# Shaping a minibinder for a WG repeat-containing protein

How can a small protein fit a surface where oily side chains lie among charges and exposed backbone groups? Covering the oily parts shields them from water, but any polar group buried along the way needs a new partner. That is the problem at this site on a WG repeat-containing protein from Eubacteriales, whose sequence here may be just one domain.

Target sequence: MQNRIYYVYDADSNTLYETEGSSGPAESIPANLPIDKLLAVQKGTLVDETEDAGGLTWYPDEGTPYAIASRAGTLVTNFVYQAAAMSTDKLIAVQNGTGNWGYVNETGEEVIPCEYRPILHYGHTELSYPAPELFGFVVLQDESGQYLVKDVVGKTLIRAGQYEKLAPSLQQNCFWAQQSGMWGLLDLSAFL

Starting minibinder, 63 residues: MKRLIVDANGKRVEIEVPDELYEALKELDQDEAIRILDKYAPAFYLGEFDDEDLEEILEEIRR

Predicted starting complex, target first:
């Protein structure tokens, strides 16, 4: 169990704030602070809660678009994404206005365009997210339901439909693949 | 659901798992926890991980 952390951008001061939302005051994040992953950021509202012992508190403007900040804390996209998830130090998954997922890198480039479905997680519903980047690769499911793998520059490593299903592996350069109803481990180390 | 953090080949990986599984995996050394998690990665990531999978993992850890 962890408190939800929000990242709020104030355009007037060009400053990122880290906040727990309604549970506590925001603390500014200095520009160029080394951060270990990309951040999803919303615009926010400064609310005076001094009468409720909260002080001046930043709240994200819920339901508004996200921008992406680099690990240096600098915005690298406009506020255009409906959602963001599965951030790593290399990529963050972003959802466009049509509900499709893609991935943005450290410089704000959509290296994987927003054309993909989430890979289902436990429970199917509110936990349906795209896979995180792992070891420089992303497992994807296209709109026809076929699986593929791309690298962090968007190059296709495993073509759509080459296997019945694909899943990430915690082993470097490996992927779980299903064929003829059987799961096996693909090790692509010799070809990477 | 709890967030488990493991070090897989020098990469920090964060995985959300059921509470009971989190408590059991937390007691293992990191290599063993990763081996077990990876074995069930297809079921977990494709939304096919169910109570039978959970019981199977917990039995494996307890042995």
């Amino acid at each position: 169990m962890q408190n939800r952390i929000y990242y709020v951008y104030d355009a007037d001061s060009n400053t990122l704030y880290e906040t727990e939302g309604s549970s506590g005051p925001a603390e500014s994040i200095p520009a160029n602070l080394p951060i270990d992953k990309l951040l999803a950021v919303q615009k926010g509202t400064l609310v005076d809660e001094t009468e409720d012992a909260g002080g001046l508190t930043w709240y994200p403007d819920e339901g508004t678009p996200y921008a992406i900040a680099s690990r240096a804390g600098t915005l690298v996209t406009n506020f255009v994404y409906q959602a963001a998830a599965m951030s790593t130090d290399k990529l963050i998954a972003v959802q466009n206005g049509t509900g499709n997922w893609g991935y943005v890198n450290e410089t704000g480039e959509e290296v994987i365009p927003c054309e993909y479905r989430p890979i289902l997680h436990y429970g199917h519903t509110e936990l349906s997210y795209p896979a995180p980047e792992l070891f420089g690769f992303v497992v994807l499911q296209d709109e026809s339901g076929q699986y593929l793998v791309k690298d962090v520059v968007g190059k296709t490593l495993i073509r759509a439909g080459q296997y019945e299903k694909l899943a990430p592996s915690l082993q470097q350069n490996c992927f779980w693949a299903q064929q003829s109803g059987m799961w096996g481990l693909l090790d692509l180390s010799a070809f990477l | 659901m709890k967030r488990l953090i493991v070090d897989a080949n020098g990469k920090r990986v964060e995985i959300e798992v059921p509470d009971e599984l989190y408590e059991a995996l937390k007691e293992l050394d990191q290599d063993e926890a990763i081996r077990i998690l990876d074995k069930y990665a297809p079921a977990f990531y494709l939304g096919e991980f169910d109570d039978e999978d959970l019981e199977e993992i917990l039995e494996e850890i307890r042995r």

Every structure and binding verdict here comes from computation, with nothing measured by experiment. Each trial makes one edit to the binder and compares the result with the incumbent, the best design so far.

## The binder's second helix

Trial 1. Is D38T a gain or a loss for binding?

Prediction: Seemingly a large loss. Binder D38, in the second helix, hydrogen-bonds to target S169, Q171 and W176 and to the backbone of L170, while also resting against S169, L170 and W176. With threonine, no reliable bound arrangement emerges. A lone hydroxyl probably cannot replace a carboxylate that accepts hydrogen bonds from several directions. The starting design remains the incumbent.

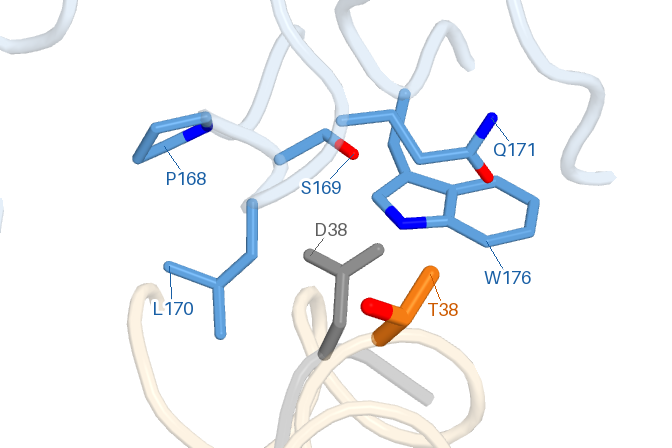
D38T is shown near target P168, S169, L170, Q171 and W176, with the old side chain gray, the new one orange and target residues blue, as in all the close-ups. In every panel, a dashed line is a polar contact in that particular model; the text goes by what most predictions agree on, which may be fewer bonds.

Trial 2. Does A41N make the binder stick better?

Prediction: Yes, it improves binding. Binder A41, a helical turn beyond D38, only grazes target P168 and W176. Asparagine reaches far enough to hydrogen-bond to the backbone of P168 and lie against L170. Its amide appears to satisfy a backbone group that alanine's methyl cannot. A41N is carried forward.

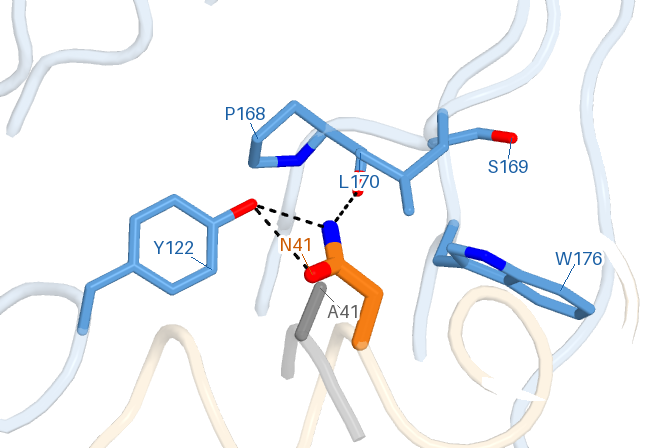
A41N is shown with target Y122, P168, S169, L170 and W176.

Trial 3. F44H: good idea or bad idea?

Prediction: Bad idea; binding drops. Binder F44, in the same helix, leans on target Y122, and their backbones share a hydrogen bond. Histidine keeps both interactions, so the contacts do not explain the drop. Its smaller, more polar ring may be a poorer partner for tyrosine. F44 stays.

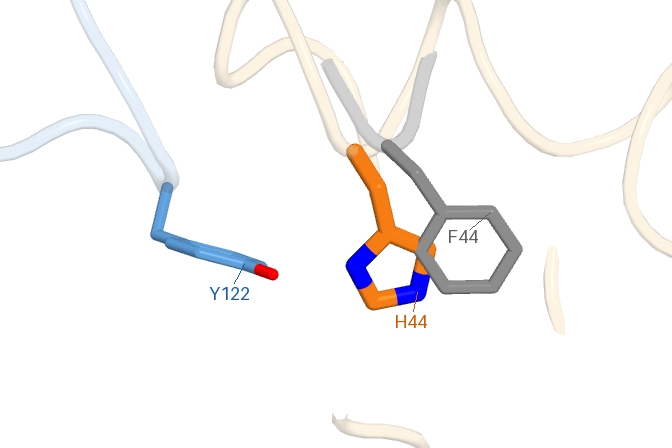
F44H is shown beside target Y122.

Trial 4. Does Y45Q count as a gain or a loss?

Prediction: Apparently a large loss. Binder Y45, further along the helix, covers target I119, A167 and P168, whereas glutamine retains only P168. A flexible polar chain probably makes a poor substitute for a broad ring on this nonpolar patch. The incumbent keeps Y45.

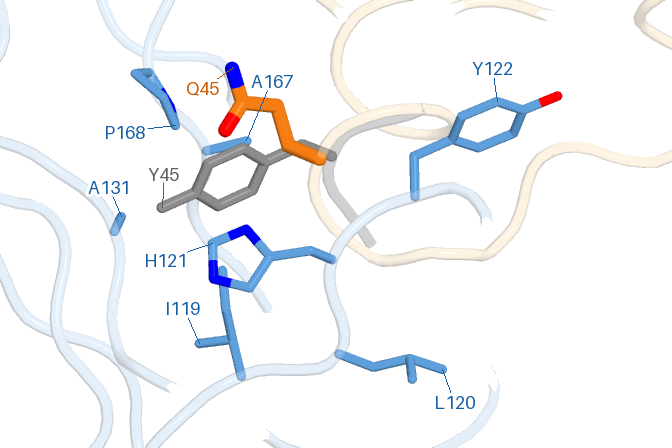
Y45Q is shown with target I119, L120, H121, Y122, A131, A167 and P168.

Trial 5. Does D38I tighten the binder's hold?

Prediction: No, it makes binding much worse. The model finds no trustworthy complex for this variant. Isoleucine could in principle suit target L170 and W176, but its side chain cannot make aspartate's hydrogen bonds to S169, Q171, W176 and the L170 backbone. Extra nonpolar surface seems to be no compensation, and D38 stays.

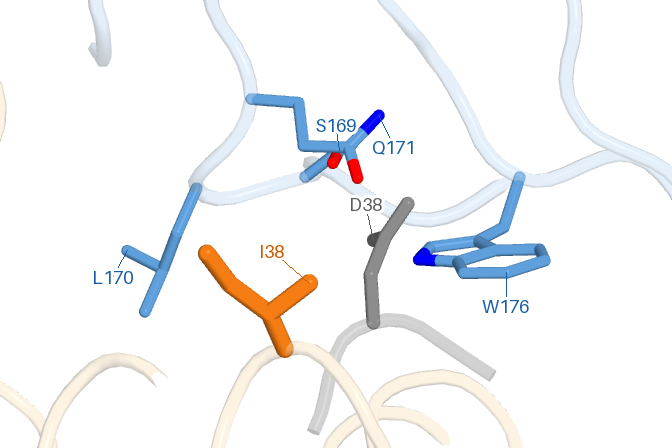
D38I is shown with target S169, L170, Q171 and W176.

## The binder's strands and the loop after the helix

Trial 6. Is A8F a good idea for binding?

Prediction: A bad one; binding falls sharply. Binder A8, on the first strand, sits against target F135. Phenylalanine keeps that contact and adds L170, but binder K11 loses touch with target L134. The ring may be too bulky, shifting the neighboring strand even as it gains a contact of its own. A8 is retained.

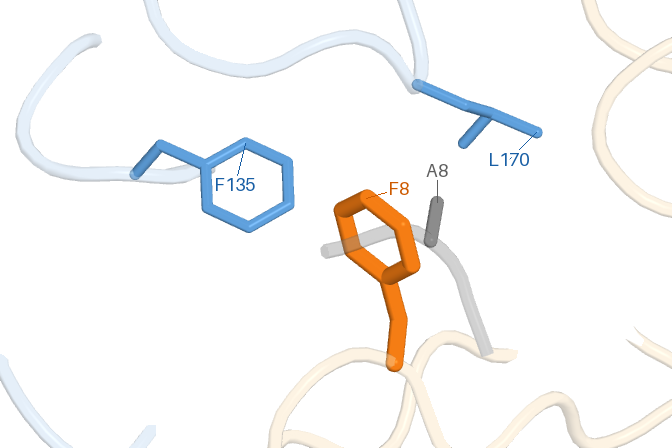
A8F is shown between target F135 and L170.

Trial 7. Is K11Y a gain or a loss?

Prediction: Seemingly a gain. Binder K11, on the second strand, forms a salt bridge with target E133, hydrogen-bonds to its backbone and lies along L134 and F135. Tyrosine gives up the salt bridge but rests against all of those residues, hydrogen-bonding to target K90, E133 and the F135 backbone. Elsewhere, binder A8 gains target L170, while binder E16 loses target Y122.

A rigid ring with a polar tip plausibly suits this border between oily and charged surface. K11Y joins A41N in the incumbent.

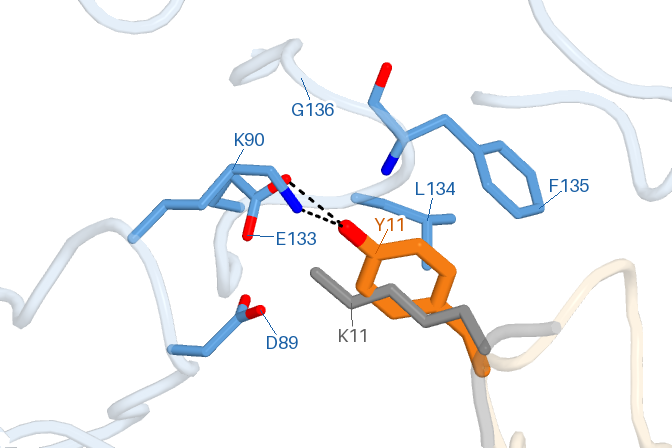
K11Y is shown with target D89, K90, E133, L134, F135 and G136.

Trial 8. Does E48Q help the binder stick?

Prediction: No, it makes binding far worse. Binder E48, in the loop after the second helix, forms a salt bridge with target K165. Glutamine hardly reaches that lysine, and a new contact between binder N9 and target F135 does not make up the difference. Since glutamine is nearly the same shape as glutamate, the missing charge is the likely cause. E48 stays.

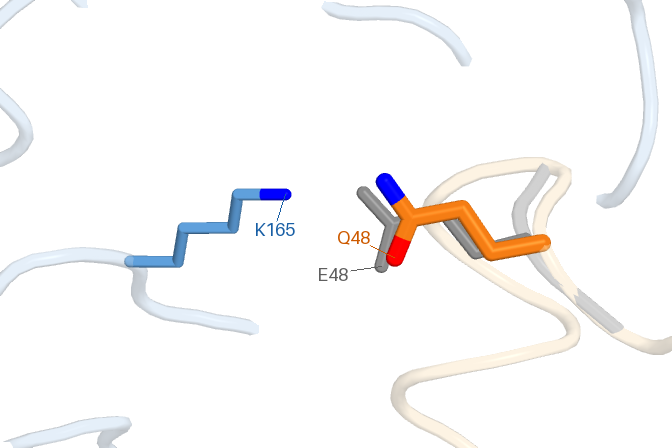
E48Q is shown beside target K165.

Trial 9. V6M: good or bad for binding?

Prediction: Bad; affinity falls. Binder V6, on the first strand, has no lasting contact with the target. Methionine merely brushes target L170, while binder A8 loses its contact with that leucine. Valine favors strands, so it may serve the interface indirectly by supporting the binder's fold. The edit is dropped.

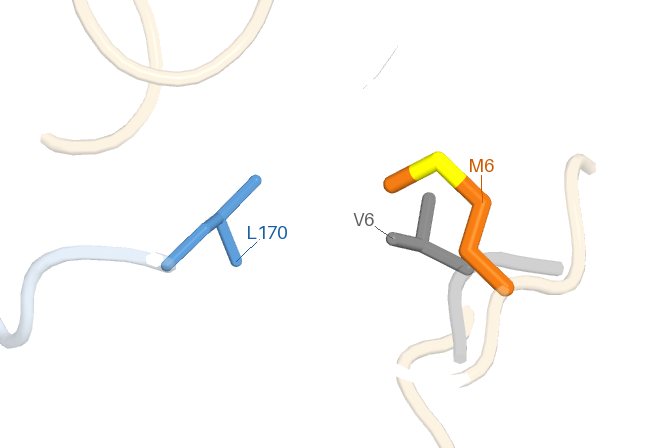
V6M is shown near target L170.

## Around target Y122 and P168

Trial 10. Does binding gain or lose from Y45F?

Prediction: Seemingly neither; a wash. In the incumbent, binder Y45 touches target I119, H121, Y122, A167 and P168, with a backbone hydrogen bond to Y122. Phenylalanine keeps I119, A167 and P168 and exchanges the rest for A131 and V139. Binder A8 also loses target F135 and L170, and binder Y11 loses its hydrogen bond to target E133.

Taken with Y45Q, this suggests that the ring matters and the hydroxyl is dispensable. The incumbent keeps Y45.

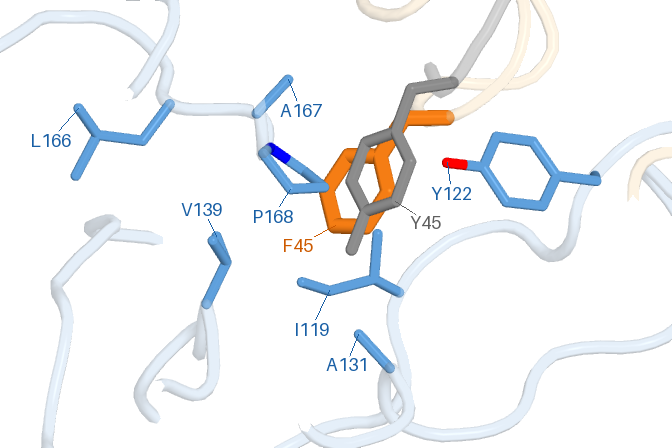
Y45F is shown with target I119, Y122, A131, V139, L166, A167 and P168.

Trial 11. Does G47Y strengthen binding?

Prediction: No, it weakens binding greatly. Binder G47, in the loop after the helix, just skims target G123. Tyrosine reaches Y122, G123 and T125, and binder Y45 picks up target A131. However, binder A8 loses target L170, and binder Y11 loses both target L134 and its hydrogen bond to E133. The ring may wedge the partners apart, or the loop may need a backbone shape that glycine adopts easily. G47 stays.

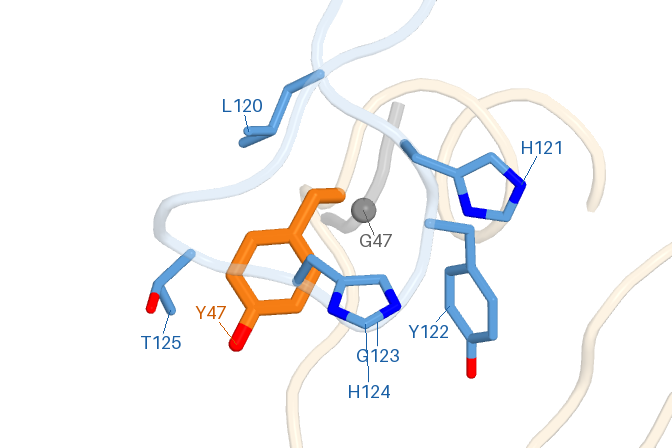
G47Y is shown with target L120, H121, Y122, G123, H124 and T125.

## Around target L170 and W176

Trial 12. Is D38V a good idea or a bad one?

Prediction: A bad one; binding drops steeply. No dependable binding mode is found, and valine has no side-chain group to take over aspartate's hydrogen bonds with target S169, Q171, W176 and the L170 backbone. Threonine, isoleucine and valine all lack the carboxylate, but all also branch close to the backbone, which helices disfavor. Shape may therefore share the blame with chemistry. D38 is kept.

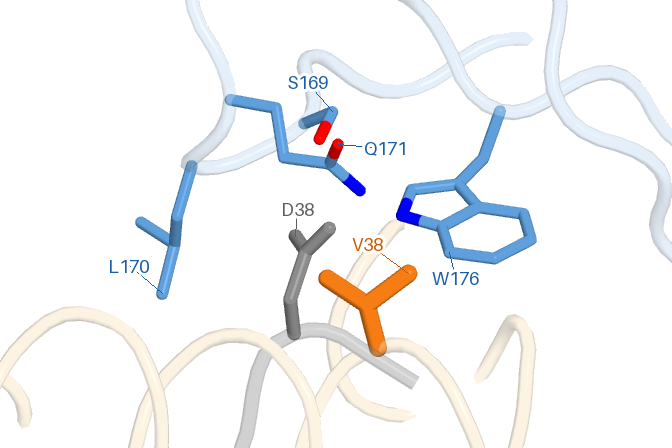
D38V is shown with target S169, L170, Q171 and W176, the variant laid onto the earlier design's pose.

Trial 13. Is A8E a gain or a loss for binding?

Prediction: It appears to be a loss. Binder A8 now nestles against target F135 and L170, whereas glutamate makes no persistent target contact. Binder Y11 also loses its hydrogen bonds to target K90 and E133. A charge is poorly suited to these oily neighbors, and together with A8F the result suggests a place for something small and nonpolar. A8 remains.

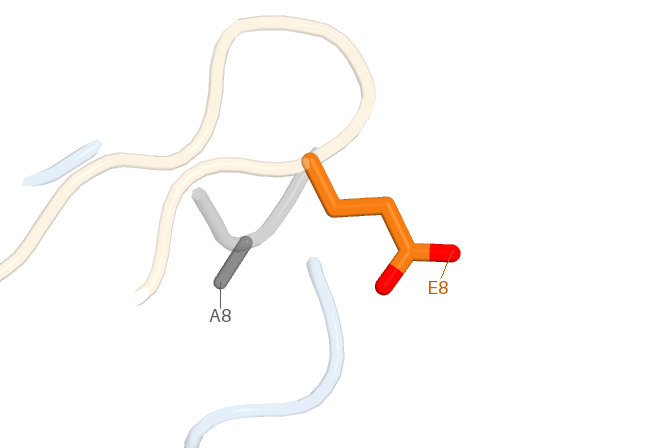
A8E is shown with the old binder laid onto the new pose, and no target residue is close enough to be drawn.

Trial 14. Does K39A make the binder stick better?

Prediction: No, binding stays roughly where it was. At this position in the second helix, lysine and alanine alike only graze target W176. Binder Y45 gains target V139, and binder Y11 loses its hydrogen bond to target E133, with no clear net effect. The lysine seems to contribute little, despite being next to D38. The incumbent is unchanged.

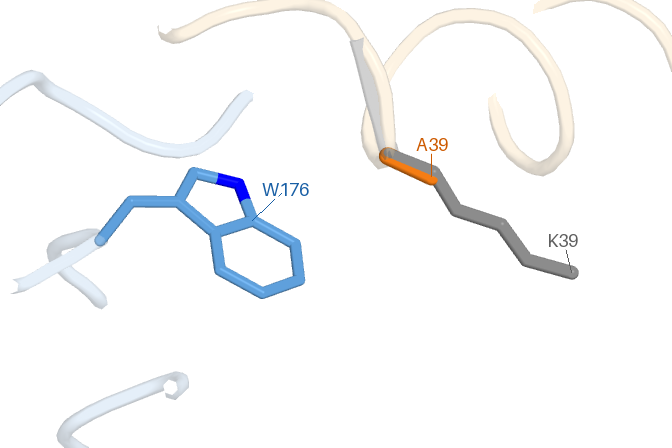
K39A is shown near target W176.

Trial 15. N41H: good idea or bad idea for binding?

Prediction: Good idea; affinity rises. In the incumbent, binder N41 hydrogen-bonds to target Y122 and the P168 backbone and rests against Y122 and L170. Histidine preserves all of this and also presses against P168. Binder N9 and V13 gain contact with target F135, while binder F44 loses target Y122. The imidazole probably combines asparagine's hydrogen bonding with a broader surface for packing. N41H is carried forward.

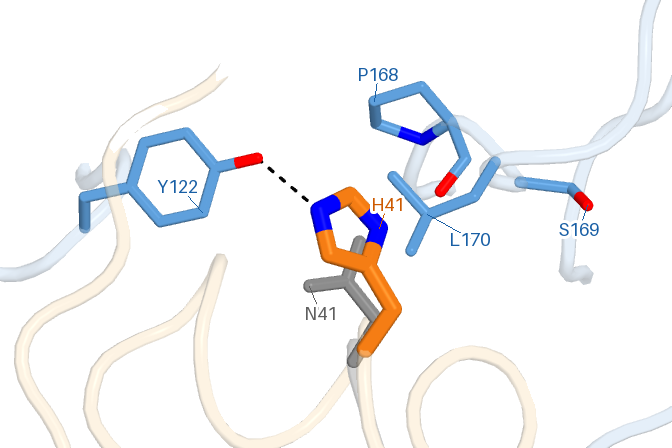
N41H is shown with target Y122, P168, S169 and L170.

## What this target wants from a binder

The best design overall is K11Y+A41H relative to the start, with histidine reached by way of asparagine. It is predicted to bind far better than the starting design, and its interface is modelled with confidence.

Final sequence: MKRLIVDANGYRVEIEVPDELYEALKELDQDEAIRILDKYHPAFYLGEFDDEDLEEILEEIRR

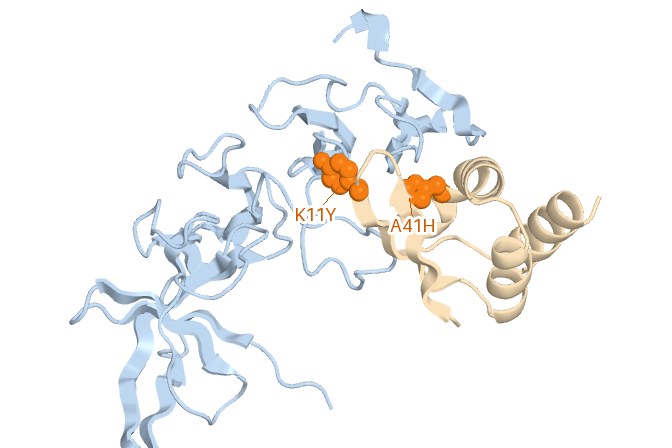
The whole final complex is shown with the target pale blue, the binder pale orange and the side chains that differ from the start as orange spheres.

The predictions favor keeping the binder's acidic anchors: D38 among target S169, L170, Q171 and W176, and E48 opposite target K165. Where the target mixes polar and nonpolar groups, they favor rings that can also hydrogen-bond. Binder H41 fills that role against target Y122, P168 and L170, as does binder Y11 against target K90, E133, L134 and F135.

Binder position 45 appears to need an aromatic ring over target A167 and P168, with tyrosine and phenylalanine about equal. Phenylalanine is preferred to histidine at 44, while 39 tolerates alanine. Binder P42 and L46 lie against target W183, and binder I34 and L37 against target L170, though no trial tests them.

The predictions argue against bulk or negative charge at binder A8, a large ring at G47, methionine at V6 and a flexible polar chain at Y45. They also weigh heavily against removing the charge of E48 or replacing D38 with an uncharged, branched side chain.